# Substitutions in a minibinder against an NmrA family protein

The target was an NmrA family NAD(P)-binding protein from Actinomycetota, or possibly one domain of it: MPGPGRAAMIAVTGASGALGGRVAVDAAVAAGVERIVYTSFFGAAPDTTFTFGRDHFHTEEHIKQTPLAWTFLRDNIYLDFMPVFVGEGGVIRGPAGDGRAAVVARDDIAASAAVALTEDGHAGAAYAMTGPEALTLAEVAQQVGQAAGRLVTYVPEARASRSPSGAPEWEIEGWVTSYAAIAAGELEPVSEDVERLTGRKPISLAGFLRDNQDSYRHLVKT

The starting design was a 63-residue minibinder: MTEEERRRFMKFLRFLLVNLAALGSDVKEVFVISPSGEVFRLRVPPRPPEDDEEADRYIEQIG

In the starting model, the binder's first helix lay against the target helix running from R106 to T118. A binder loop then passed target G5 and R6 and led into the binder's first strand, which paired with the target backbone at A8, I10 and V12.

All structures and outcomes here were computed, and none was confirmed by experiment. Each mutant was made from, and judged against, the best design so far, called the incumbent. Substitutions always refer to the binder.

## The helix and its neighbouring loop and strand

The predicted effect of N19Q + L23W on binding, judged against the starting design, was a reduction. In the binder helix, Q19 touched target A111 just as N19 had. L23 had rested on target A114 and V115, whereas W23 left A114, reached E119 and hydrogen-bonded to T118. The larger ring may have fitted this surface poorly, although the substitutions were not tested apart. Neither was kept.

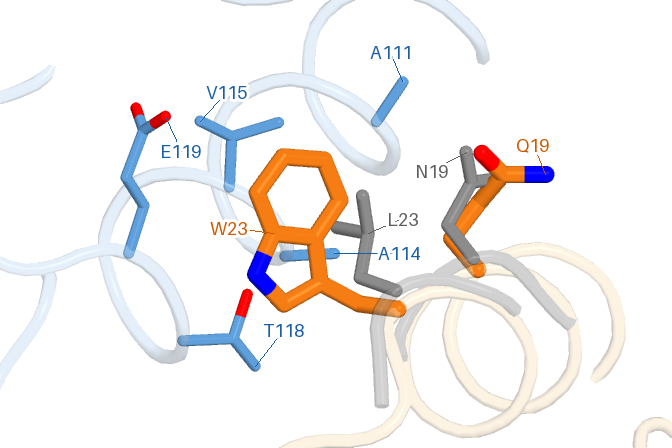
N19Q + L23W near target A111, A114, V115, T118 and E119, with old side chains in gray, new ones in orange and target residues in blue. Each close-up shows one of several predicted models, with close polar atoms joined by dashes; the discussion ignores those that don't recur across predictions.

With K28Y, modelled binding deteriorated sharply. In the binder loop, K28 had touched target G5 and formed a backbone hydrogen bond with R6. The mutant could not be placed reliably on the target, so its contacts offered no explanation, and the incumbent stayed.

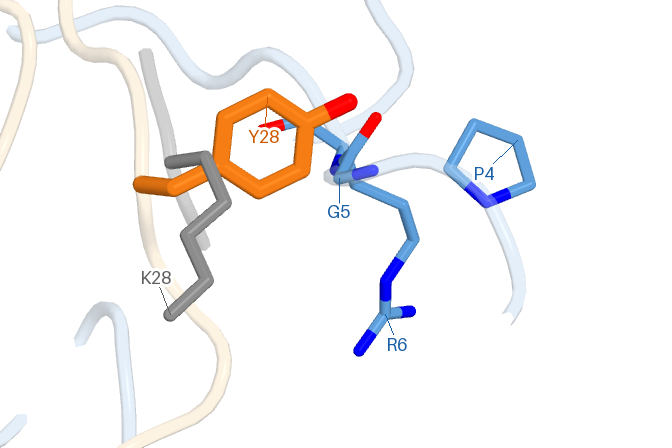
K28Y, laid onto the earlier design's pose, beside target P4, G5 and R6.

Carrying F12I + V30F, the binder was predicted to be far weaker than the incumbent. F12 in the binder helix had nestled among target V12, R106, I109 and A110, while V30 in the strand had met target I10 and L117. No dependable arrangement emerged for this mutant, which was discarded. A cavity at position 12 or crowding at position 30 could have been responsible.

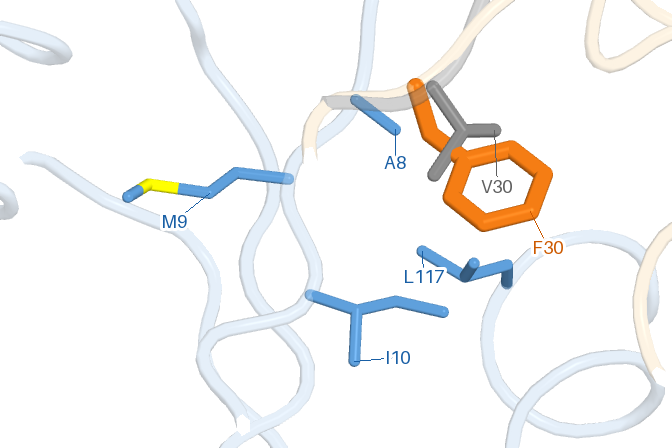
V30F, laid onto the earlier design's pose, near target A8, M9, I10 and L117.

The K28Q + S34I mutant was expected to bind much less avidly than the incumbent. It removed the charge from the loop residue beside target G5 and R6, and enlarged a strand residue that had only grazed target V12. Its position on the target was too uncertain to show which change mattered, and it was dropped.

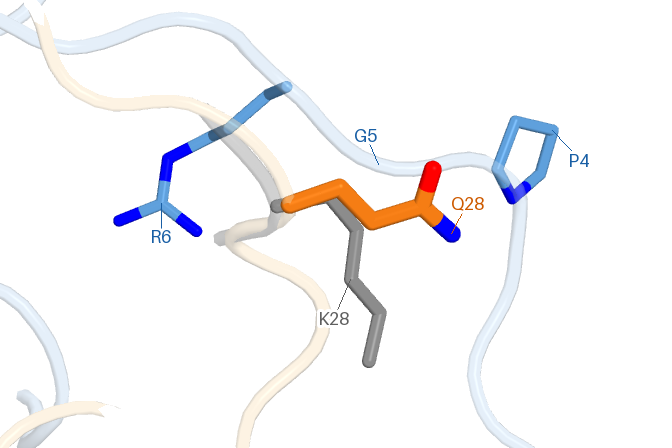
K28Q beside target P4, G5 and R6.

N19R, by prediction, left the binder holding the target far more tightly. Arginine preserved the helix's contact with target A111 and added a salt bridge to D107. Reaching this carboxylate plausibly outweighed both the nearby positive charge of target R200 and a lost contact between binder L16 and target A110. This mutant became the incumbent.

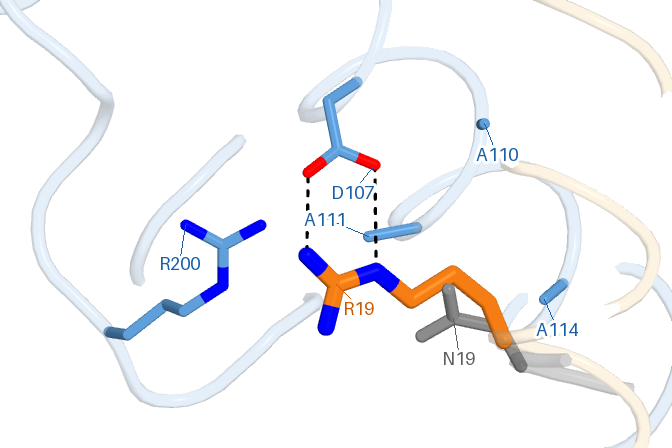
N19R among target D107, A110, A111, A114 and R200.

## Around the loop at the target's N-terminus

In the prediction, D26H made binding much weaker. Binder D26 had held target R6 through packing, a salt bridge and a backbone hydrogen bond. Histidine made no lasting contact, and binder K28 also let go of target G5 and R6. The aspartate therefore seemed to help seat the whole loop, and it was retained.

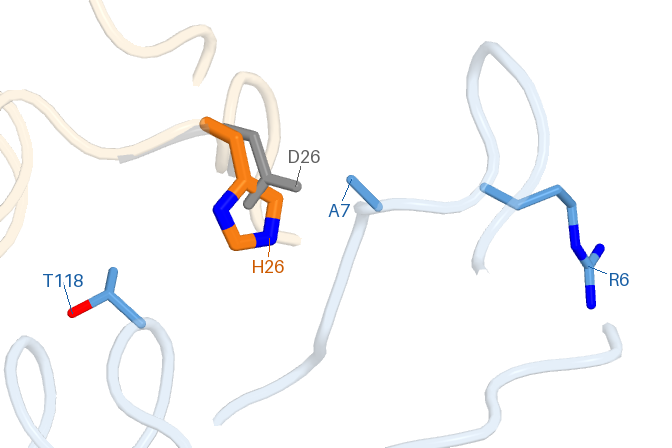
D26H near target R6, A7 and T118.

The computed effect of L20I + K28F was a large reduction in binding. In the helix, I20 still touched target A114. In the loop, F28 leaned on target R6 but lacked lysine's backbone bond to it and its contact with G5. Together with K28Y, this suggested that an aromatic ring suited position 28 poorly, although β-branched isoleucine may also have strained the helix. The incumbent stood.

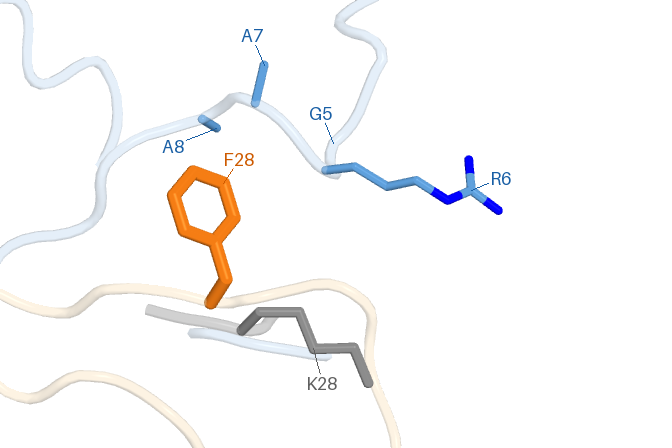
K28F beside target G5, R6, A7 and A8.

## The N-terminal turns of the binder helix

With R8H, predicted binding held about steady. Histidine lay against target F81, as arginine had, and made a hydrogen bond involving the backbone with R106. Binder F9 and F12 gained contact with target T13, and binder F31 gained a backbone bond to target M9. Meanwhile, binder D26 lost its salt bridge, and K28 and E29 lost backbone bonds to the target. These changes may have cancelled out, and R8H was not adopted.

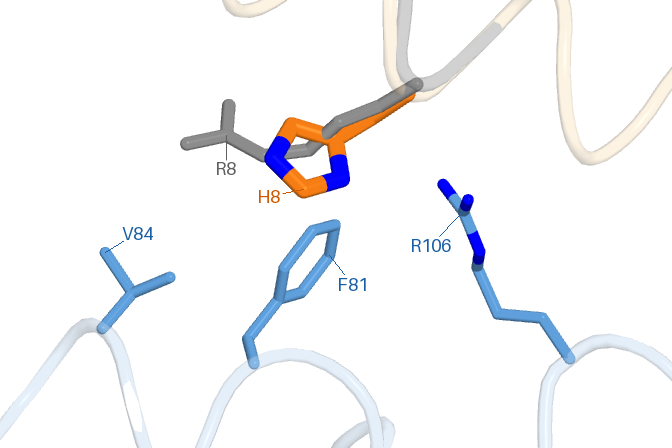
R8H near target F81, V84 and R106.

Carrying E4A + F9H, the binder was modelled as stronger than the incumbent. Position 4 had no persistent target contact before or after, and H9 only brushed target T13, where F9 had rested on V12. The contacts did not explain the gain. Alanine's preference for helices was one possible contribution, but neither substitution was isolated. Both joined N19R in the new incumbent.

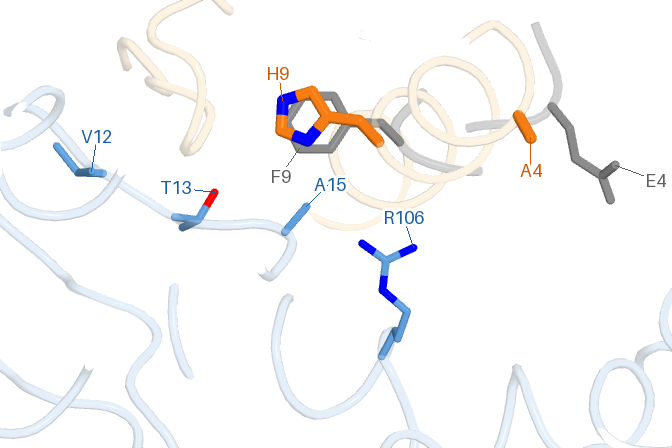
E4A + F9H with target V12, T13, A15 and R106.

## The paired strand and the helix face

The I33Q mutant was expected to bind far less avidly than the incumbent. In the binder strand, I33 had packed against target V12 and A24. Glutamine still touched A24 and formed backbone bonds with target I10 and V12, but it lost the packing on V12. A polar amide was probably a poor match for this nonpolar patch, and isoleucine stayed.

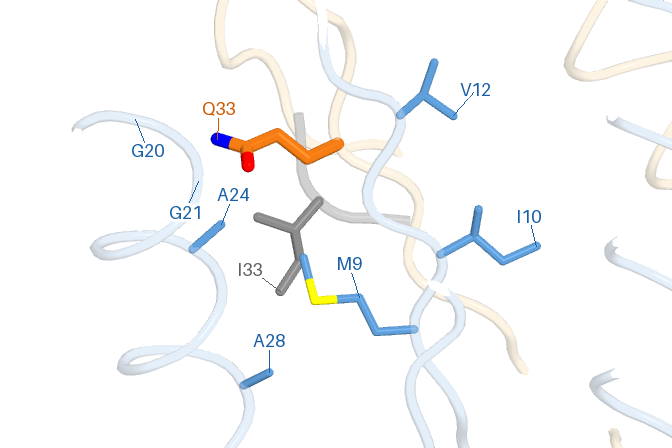
I33Q among target M9, I10, V12, A24 and A28.

R8H + F12Q left predicted binding about as tight as before. Binder F12 had contacted target T13, R106, I109 and A110, whereas Q12 touched only R106 and hydrogen-bonded to its backbone. Binder H8 kept contact with target F81, hydrogen-bonded to R106 and added packing against Y78 and R106. The new interactions may have compensated for the missing phenyl ring. The pair was not carried forward.

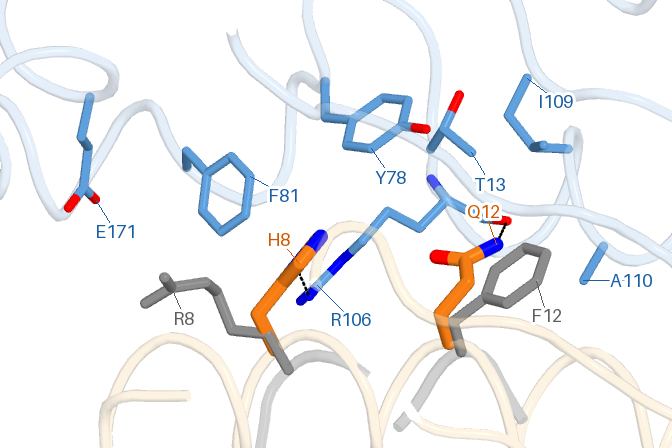
R8H + F12Q among target T13, Y78, F81, R106, I109 and A110.

By this calculation, L20F + E29Q made binding much weaker. In the helix, F20 extended beyond leucine's contact with target A114 to I10, L117 and T118. In the strand, Q29 formed a backbone bond with target A8, where E29 had only skimmed the surface. However, binder L23 lost target V115, so the ring may have displaced neighbouring packing. Despite its added contacts, the pair was rejected.

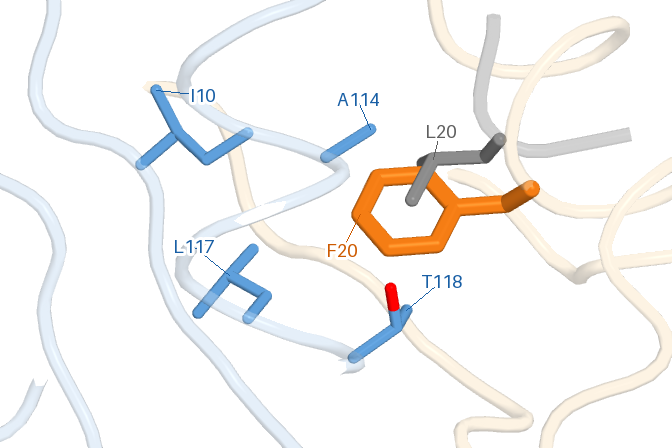
L20F near target I10, A114, L117 and T118.

The modelled effect of I33V was a reduction in binding. Valine retained the strand's packing on target V12 and A24, also touched I10, and formed backbone bonds with A11 and T13, so no lost contact accounted for the result. The penalty was smaller than for glutamine, which suggested that the patch favored both nonpolar character and isoleucine's extra volume. The incumbent remained.

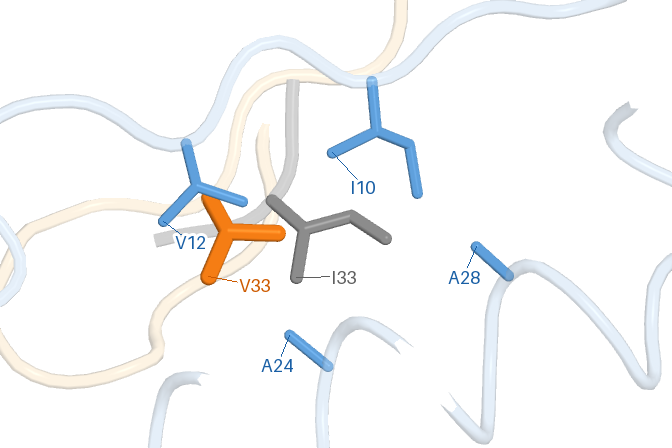
I33V among target I10, V12, A24 and A28.

With F12M + F31Y, computed binding fell steeply. Of the target residues around the helix phenylalanine, M12 kept only A110. In the strand, F31 had packed on target I10 and bonded to the backbone of A11, whereas Y31 made backbone bonds with A8 and I10. Binder R19 also lost target D107 and A111. Either substitution could have shifted the binder, and neither was kept.

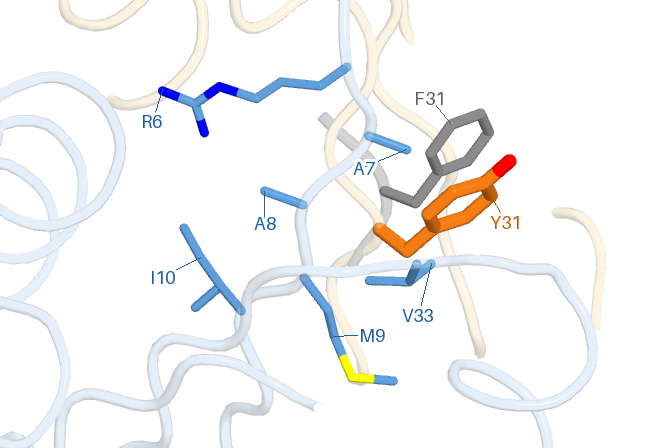
F31Y beside target R6, A7, A8, M9, I10 and V33.

## The helix opposite target R106 and D107

Carrying F12D + F15E, the binder was predicted to be far weaker than the incumbent. D12 traded broad aromatic packing for a salt bridge with target R106. E15 put a negative charge beside target D107, against which F15 had rested. D107 gained a salt bridge to binder K11 but lost the one to R19. Repulsion and the cost of burying charges probably outweighed the new pairings, and the mutant was set aside.

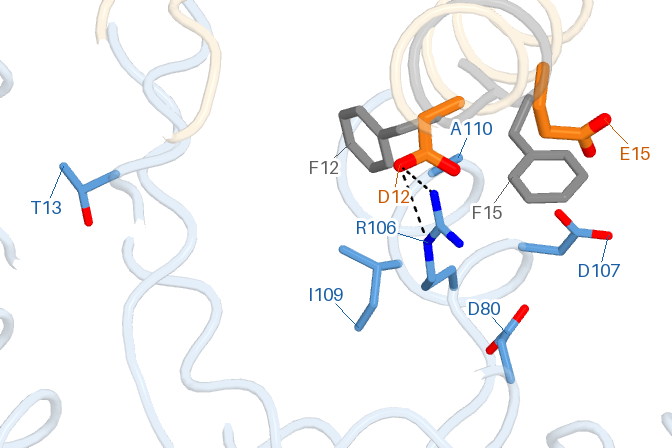
F12D + F15E near target T13, R106, D107, I109 and A110.

The R19H + K28R mutant was expected to bind more avidly than the incumbent. In the helix, H19 replaced the salt bridge to target D107 with a hydrogen bond, kept A111 and added A110, without arginine's charge conflict with target R200. Loop position 28 had no stable target contact as either lysine or arginine. The contacts thus pointed toward histidine, although its share could not be separated. Both substitutions were kept.

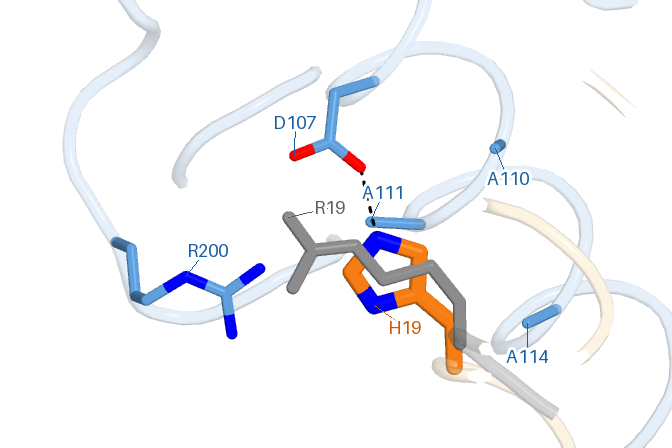
R19H among target D107, A110, A111, A114 and R200.

## The interface as a whole

The best design carried E4A + F9H + N19H + K28R relative to the start. Its interface was modelled with confidence, and its predicted binding was far better than that of the starting design.

Its sequence was: MTEAERRRHMKFLRFLLVHLAALGSDVREVFVISPSGEVFRLRVPPRPPEDDEEADRYIEQIG

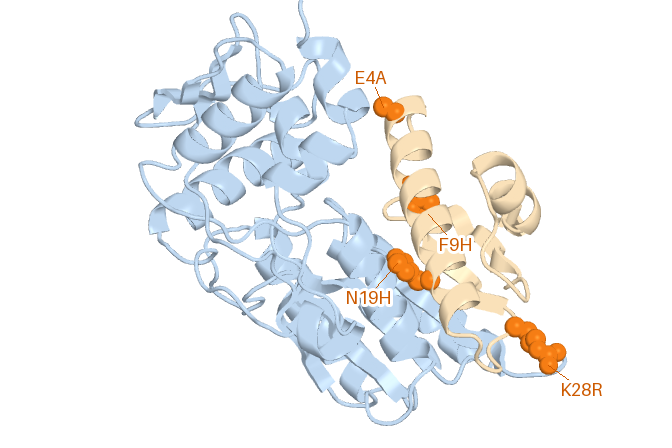
The final complex, with the target in pale blue, the binder in pale orange and side chains that differ from the start as orange spheres.

Along the binder helix, the predictions favored a residue at position 19 that could bond to target D107 while packing on A111, perhaps best without a positive charge near R200. Binder F12, F15, L16, L20 and L23 supplied the surrounding packing. Mutants with acids at 12 and 15, or large rings at 20 or 23, fared worse, although all were double substitutions. Position 8 accepted arginine or histidine against target F81, and glutamine was tolerated at 12 alongside H8.

In the binder loop, the predictions favored aspartate over histidine at 26 and lysine or arginine at 28, where aromatic rings were best avoided, even though neither position held a steady target contact in the final model. In the strand, they favored backbone pairing through positions 31 and 33, supported by nonpolar side chains: V30 against target I10 and L117, F31 against target M9, and isoleucine, rather than a smaller or polar residue, at 33 against target A24.